Student: A leucine stands out at this site on small ribosomal subunit protein uS15, a greasy side chain on a helix crowded with arginines. These are the sequences.

Target: MALTTEEKKQVLSEYGLHETDTGSPEAQVAMLTKRIVDLTEHLKMHKHDHHSRRGLLLLVGRRRRLLKYVQKVDIARYRSLIERLGLRR

Starting binder: SYREFAESLREDSTNIVSAILSGEATIDDMLDVVADYAEAGEEEGSDEKVELAESMMNDMLDAVDAAQ

Here is the predicted structure of the unmutated complex.
């Protein structure tokens, strides 16, 4: 599922390094997380939607690799990011 | 082999669902586990492994929903 322009703006304003930040790891993880949540809820209602199921796993893999990168290069940013997004303890 | 892949996926799936039900893990942790298996299948070019990972994700979502 694609994010609306308003949803993108909200996510980027909360998690980006600045208002127009679309490239930072934080911004990318936040956008992926919103899409992952939306697709997960969609699949609870539409369990046989193979396209969305594959799409969900692709987004999860993308987010996972990005988080691993952040964890490797800056553990403090990683910890802050997962706490803010509610991903892990 | 496919058999080893399937056995490992089933074991990890059981463990992560149990951890979710005990409050030690989240749905995001489950999705991370399944995504690893799907990625491995894609790297090998094995449609069967990717399909198994996708099917297991569905089963795990059902199991978590039913238990809660």
């Amino acid at each position: 599922m694609a994010l609306t322009t308003e949803e993108k703006k909200q996510v980027l304003s909360e998690y980006g390094l600045h208002e127009t930040d679309t490239g930072s790891p934080e911004a990318q993880v936040a956008m992926l997380t919103k899409r992952i949540v939306d697709l997960t809820e969609h699949l609870k209602m539409h369990k046989h939607d193979h396209h969305s199921r594959r799409g969900l796993l692709l987004l999860v893999g993308r987010r996972r690799r990005l988080l691993k990168y952040v964890q490797k290069v800056d553990i403090a940013r990683y910890r802050s990011l997962i706490e803010r997004l509610g991903l892990r303890r | 082999s496919y058999r080893e892949f399937a056995e490992s996926l089933r074991e990890d799936s059981t463990n992560i669902v149990s951890a979710i039900l005990s409050g030690e893990a989240t749905i995001d942790d489950m999705l991370d586990v399944v995504a690893d298996y799907a990625e491995a299948g894609e790297e090998e070019g094995s449609d069967e492994k990717v399909e198994l990972a996708e099917s297991m994700m569905n089963d795990m979502l059902d199991a978590v929903d039913a238990a809660q």

How does the binder meet that leucine?

Tutor: That is the target's Leu57, which with Leu56 and Val60 forms a hydrophobic patch. The binder lays its second and third helices across it, and its acidic residues meet the surrounding arginines and a lysine. All structures and binding effects here are computed predictions, and none is a laboratory measurement.

Student: The first candidate is Asp29Lys, on the binder's second helix. Asp29 forms a salt bridge with the target's Arg88. What does reversing the charge do?

Tutor: It is predicted to bind about as well as the start, which remains the running best. Lys29 finds no lasting partner. The bridge to the target's tail probably contributes little, as is common for ion pairs exposed to water.

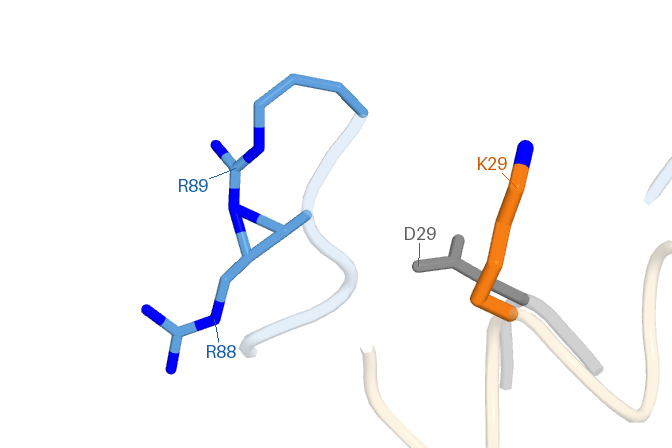
Asp29Lys near the target's Arg88 and Arg89, with the old side chain gray, the new one orange and target residues blue. These views use one predicted model apiece and draw its polar contacts as dashes; the discussion ignores those that don't recur across predictions.

Student: On the same helix, Ala38 only grazes the target's Leu57. How does Ala38Leu fare?

Tutor: This candidate is inferior by the score, and the model cannot place it reliably on the target. With no trustworthy contacts to read, I can only suggest that leucine is too bulky for the space.

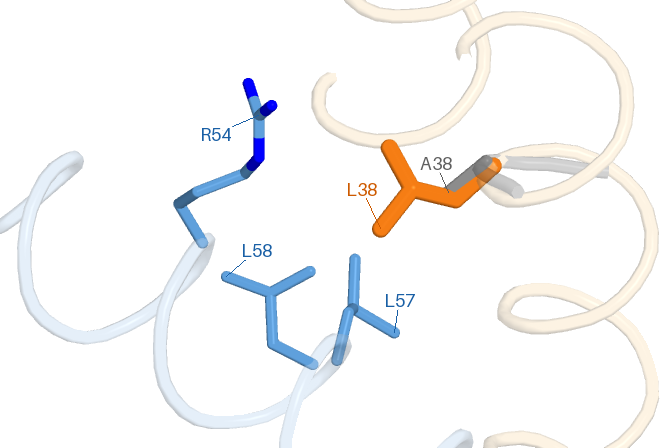
Ala38Leu with the target's Arg54, Leu57 and Leu58.

Student: The binder's Asp28 pairs with the target's Arg63 and rests against Leu87. What about Asp28Glu?

Tutor: It is predicted to bind worse, and its position on the target becomes uncertain. The charge is unchanged, so the extra methylene may be awkward in this particular design, but no contacts are available to confirm that.

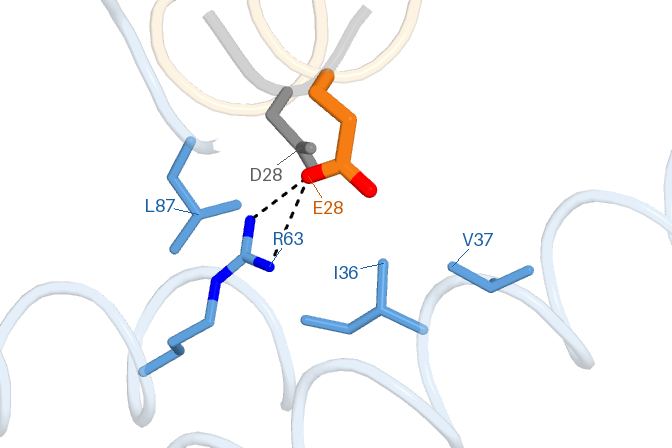
Asp28Glu with the target's Ile36, Val37, Arg63 and Leu87.

Student: And Asp28Tyr, which offers that same arginine and leucine an aromatic ring?

Tutor: By the score it is inferior to the start, again with no dependable binding geometry. A large ring may be hard to accommodate at this edge of the site.

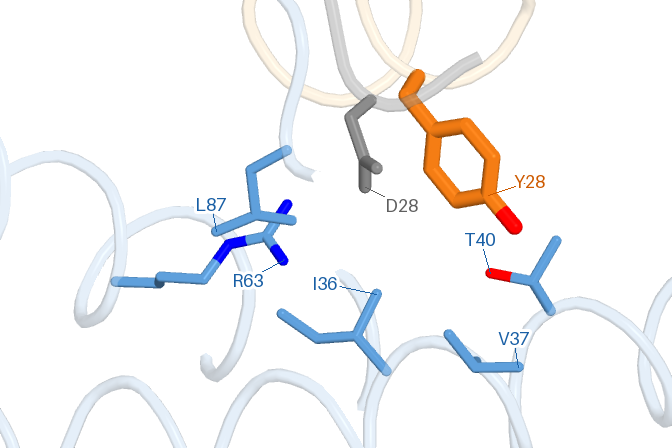
Asp28Tyr with the target's Ile36, Val37, Thr40, Arg63 and Leu87.

Student: On the binder's third helix, Glu54 lies against the target's Arg53, Arg54 and Leu57, forming a salt bridge with Arg54. What happens with Glu54Trp?

Tutor: The candidate is predicted to bind far worse, and no convincing arrangement of the complex emerges. Tryptophan can stack on arginine, but here it removes a complementary charge and adds much bulk. Either could be responsible.

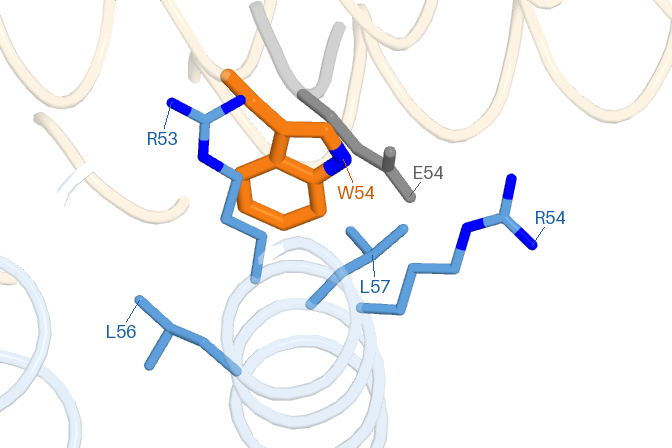
Glu54Trp with the target's Arg53, Arg54, Leu56 and Leu57.

Student: Leu31, on the binder's second helix, sits against the target's Val60. How does Leu31Val compare?

Tutor: It is far inferior by the score, with no reliable placement. Valine is hydrophobic too, but it is shorter, and its branching next to the backbone suits helices less well. Leucine's reach to the patch probably matters.

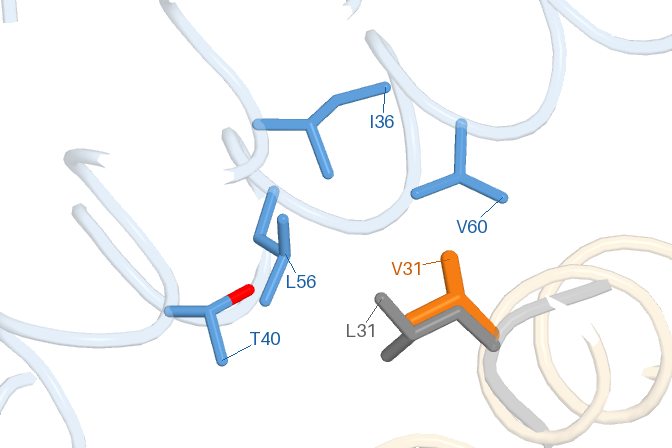
Leu31Val, laid onto the earlier design's pose, with the target's Ile36, Thr40, Leu56 and Val60.

Student: The binder's Met57, on the third helix, nestles against the target's Arg53, Leu56 and Leu57. What does Met57Asn do?

Tutor: Predicted binding is far worse, and the model cannot settle how the proteins meet. Methionine is long, flexible and nonpolar, so it can mould itself to leucines. A short polar amide would probably cover them poorly.

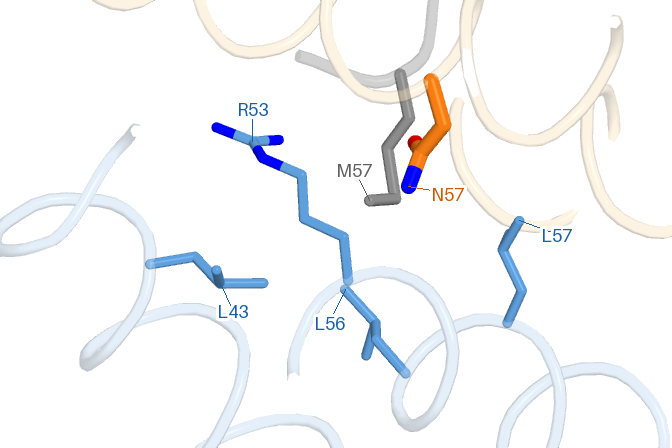
Met57Asn with the target's Leu43, Arg53, Leu56 and Leu57.

Student: Its neighbor Asn58 hydrogen-bonds to the backbone of the target's Lys47. What comes of Asn58Glu?

Tutor: The score is essentially level, so the start stays the running best. Glu58 hydrogen-bonds to the target's His48 and lies against Arg53, forming a salt bridge with it. Elsewhere, the binder's Asp65 gains a bridge to Lys47. These gains may merely offset the lost backbone bond.

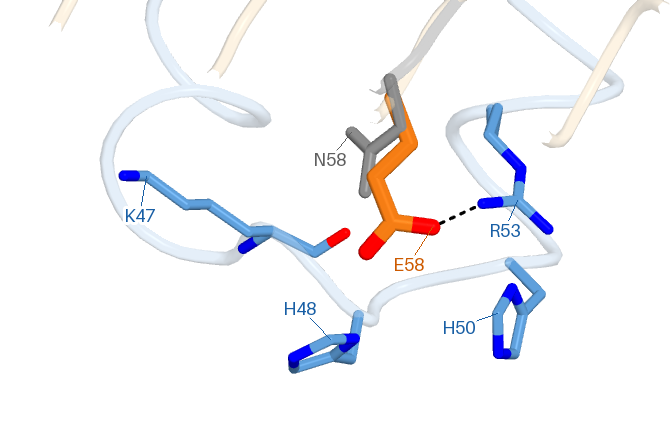
Asn58Glu with the target's Lys47, His48, His50 and Arg53.

Student: Asp65, near the end of the binder's third helix, just brushes the target's Lys44. What about Asp65Gly?

Tutor: It is predicted to bind much as before. Gly65 makes no persistent contact, and the binder's Asn58 loses its bond to the Lys47 backbone. Neither that bond nor the Asp65 side chain seems essential in this design.

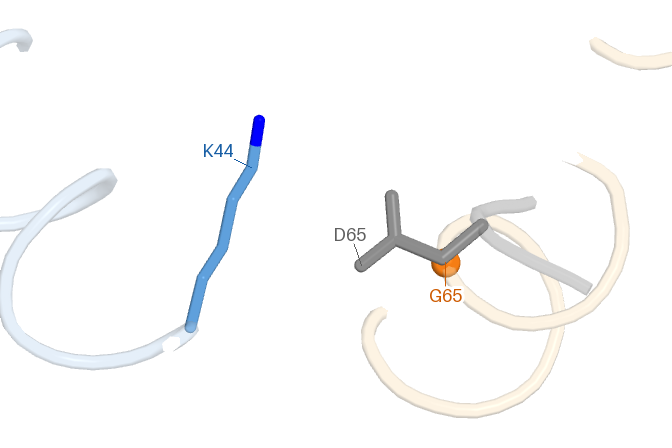
Asp65Gly with the target's Lys44.

Student: Ser18, on the binder's first helix, has no stable contact with the target. Does Ser18Ala change anything?

Tutor: The score hardly moves. Ala18 also stays clear of the target, and any help it gives the helix does not show in predicted binding.

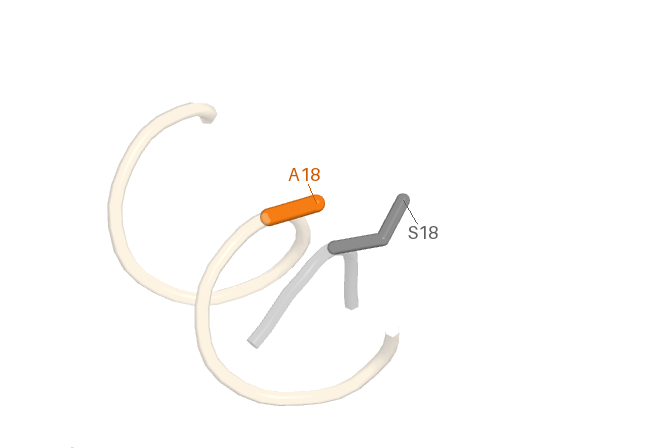
Ser18Ala, with no target residue close enough to be drawn.

Student: Back on the second helix, the binder's Val34 presses on the target's Leu57. How does Val34Ala do?

Tutor: It is predicted to bind better and becomes the running best. Ala34 only skims Leu57, so added contact does not explain the gain. Alanine favors helices more than valine does, and its smaller size may let the proteins settle together more comfortably.

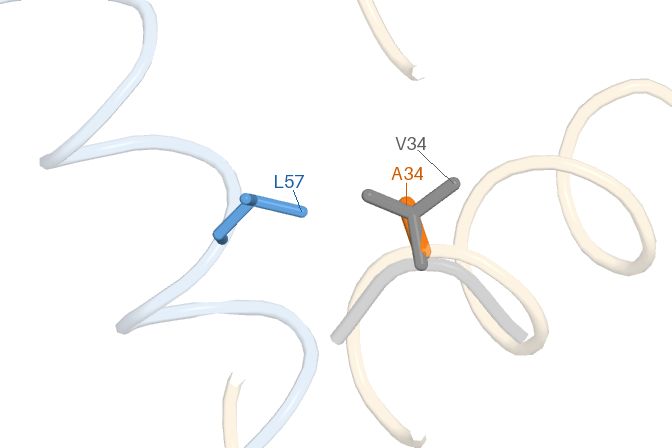
Val34Ala with the target's Leu57.

Student: With Ala34 in place, the next mutation is Ala35Asn. The binder's Ala35 rests on the target's Val60. What is the outcome?

Tutor: This candidate is superior by the score and takes over as the running best. Asn35 keeps the Val60 contact and hydrogen-bonds to the target's Arg64 and the backbone of Leu57. The binder's Asp32 gains a salt bridge and a backbone hydrogen bond with Arg64, while Glu39 loses a bridge to that arginine. An amide can both donate and accept hydrogen bonds, which probably suits this border between the patch and the arginines.

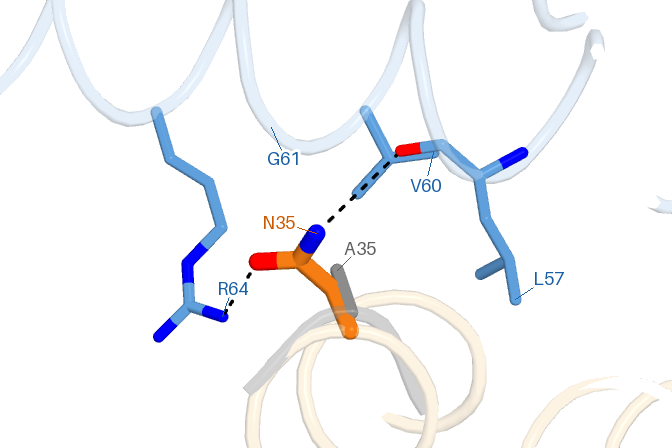
Ala35Asn with the target's Leu57, Val60, Gly61 and Arg64.

Student: In that design, the binder's Asn58 bonds to the target's Lys47 backbone and leans on Arg53. What does Asn58Gln do?

Tutor: It is predicted to bind better, so the running best now carries Ala34, Asn35 and Gln58. Glutamine hydrogen-bonds to the target's Arg53 and the backbone of Leu43, and lies against Lys47 and Arg53. The binder's Ala34 also closes up on Leu57. Glutamate is as long and made no difference earlier, so the benefit may come from reach combined with an amide's ability to donate to a backbone carbonyl. Those candidates had different backgrounds, though.

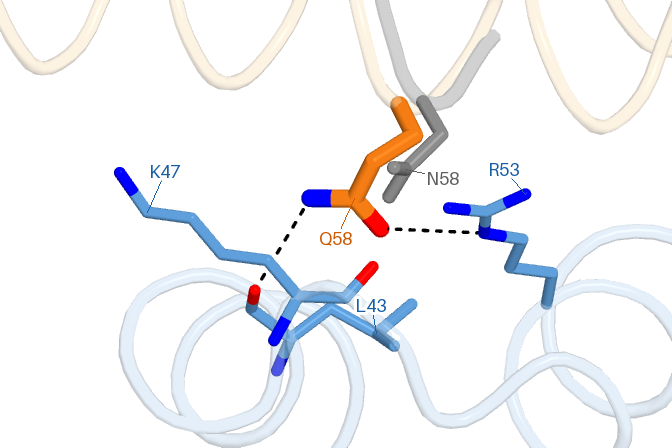
Asn58Gln with the target's Leu43, Lys47 and Arg53.

Student: The binder's Asp28 still pairs with the target's Arg63 and touches Leu87. How does Asp28Tyr fare in this background?

Tutor: It is predicted to bind worse than the running best. This time the complex can be modelled, with Tyr28 against the target's Val37, Arg63 and Leu87, and no salt bridge. Tyrosine has lost ground in both backgrounds, suggesting that its packing does not repay the cost of fitting a ring here.

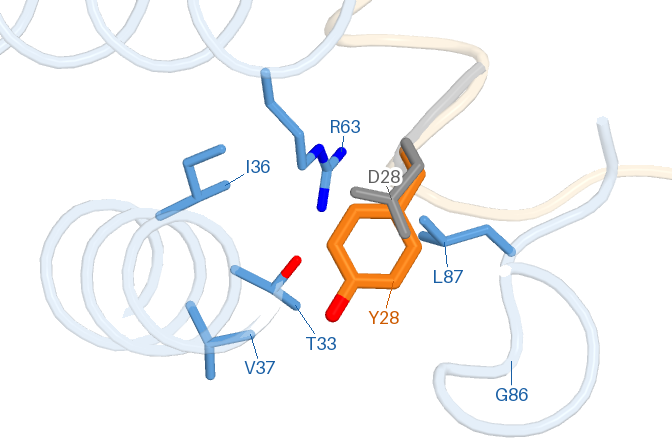
Asp28Tyr with the target's Thr33, Ile36, Val37, Arg63, Gly86 and Leu87.

Student: And Asp28Glu on the running best, starting from those same Arg63 and Leu87 contacts?

Tutor: The two are about equal by the score, so Asp28 stays. Glu28 keeps both the salt bridge and the leucine contact. This mutation was unfavorable in the starting design, and perhaps the revised interface can better absorb a small change in length. A result in one background need not carry over to another.

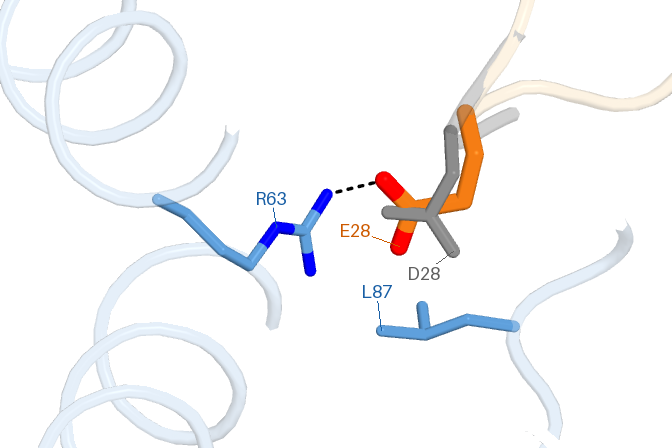
Asp28Glu with the target's Arg63 and Leu87.

Student: The binder's Met57 still lies against the target's Arg53, Leu56 and Leu57. With an arginine there, what about Met57Glu?

Tutor: It is far inferior by the score, and the binder has no credible placement. Glutamate could in principle pair with Arg53, but it would bring a charge against the leucines. Together with the asparagine result, this suggests that the position needs a nonpolar side chain.

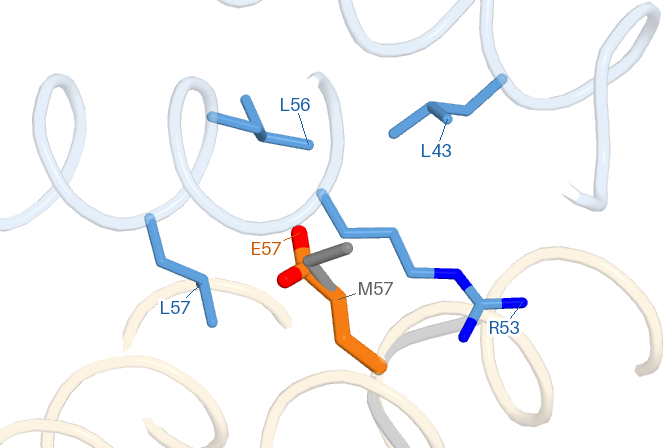
Met57Glu, laid onto the earlier design's pose, with the target's Leu43, Arg53, Leu56 and Leu57.

Student: Asp36, on the binder's second helix, forms a salt bridge with the target's Arg64. How does Asp36Glu compare?

Tutor: Predicted binding is about unchanged, and the mutation is not kept. Glu36 makes only glancing contact with Arg64. The binder's Asp32 loses its packing and salt bridge with that arginine, while Glu39 gains a bridge to it. The neighboring acids seem able to stand in for one another.

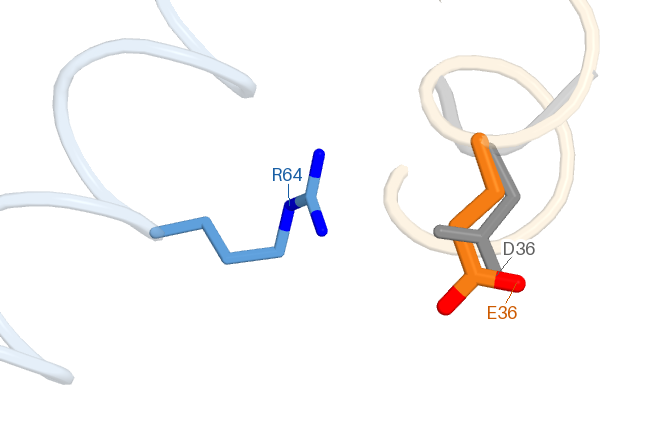
Asp36Glu with the target's Arg64.

Student: Ser55, on the binder's third helix, is at the fringe of the target's Arg53. What does Ser55Asp bring?

Tutor: It comes out level with the running best, which stays as it is. Asp55 does form a salt bridge with Arg53, but the attraction may be cancelled by the cost of drawing both charges away from water.

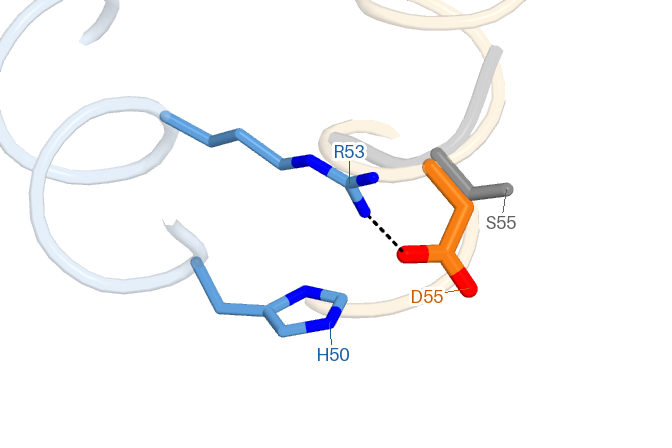
Ser55Asp with the target's His50 and Arg53.

Student: What about Asp28Thr, again replacing the binder's contact with the target's Arg63 and Leu87?

Tutor: It is predicted to bind about equally well, so Asp28 is retained. Thr28 gives up the salt bridge but stays against Leu87 and hydrogen-bonds to its backbone. A negative charge therefore appears optional in this background, at least when a small polar residue finds another partner.

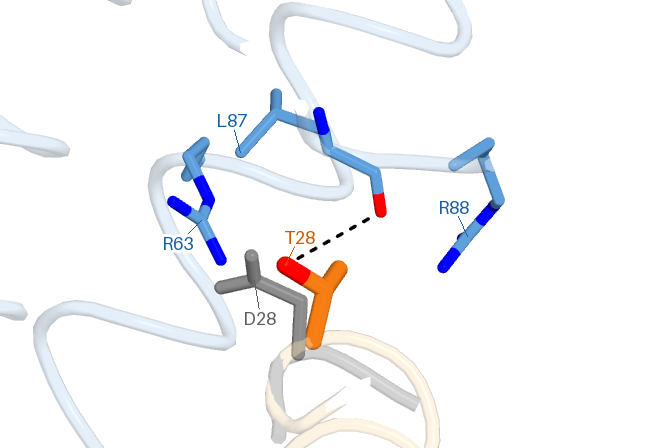
Asp28Thr with the target's Arg63, Leu87 and Arg88.

Student: Which design is best overall?

Tutor: The one carrying Val34Ala, Ala35Asn and Asn58Gln. It is predicted to bind far better than the start, and its interface is modelled with confidence.

Final binder: SYREFAESLREDSTNIVSAILSGEATIDDMLDVANDYAEAGEEEGSDEKVELAESMMQDMLDAVDAAQ

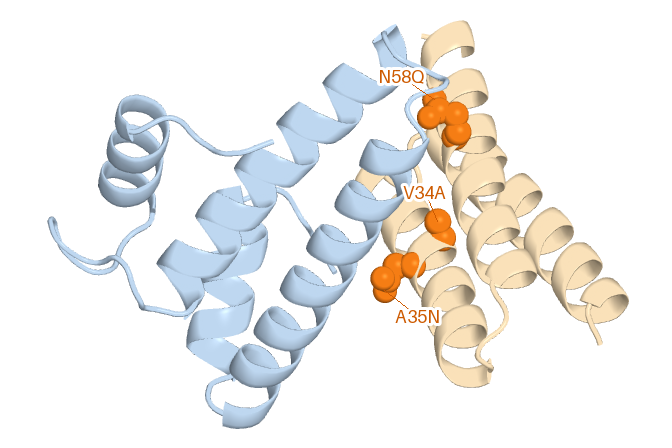
The whole final complex, with the target pale blue, the binder pale orange and the side chains that differ from the start as orange spheres.

Student: So what does this target want from a binder?

Tutor: The predictions favor nonpolar cover for the target's Leu56, Leu57 and Val60, supplied by the binder's Leu31 and Met57, with small alanines at binder positions 34 and 38. The binder's Leu61 also lies against the target's Thr40, Leu43 and Lys44, though no candidate tests it.

Beside the patch, they favor amides that reach the target's backbone and an arginine together: Asn35 for Leu57 and Arg64, and Gln58 for Leu43 and Arg53. Around the rim, acidic residues complement the target's positive charge, but the salt bridges added or removed there often make little predicted difference. Binder position 28 accepts aspartate, glutamate or threonine in the final background.

The predictions argue against shortening the binder's Leu31, making Met57 polar or charged, and adding bulk such as tyrosine at 28, leucine at 38 or tryptophan in place of Glu54.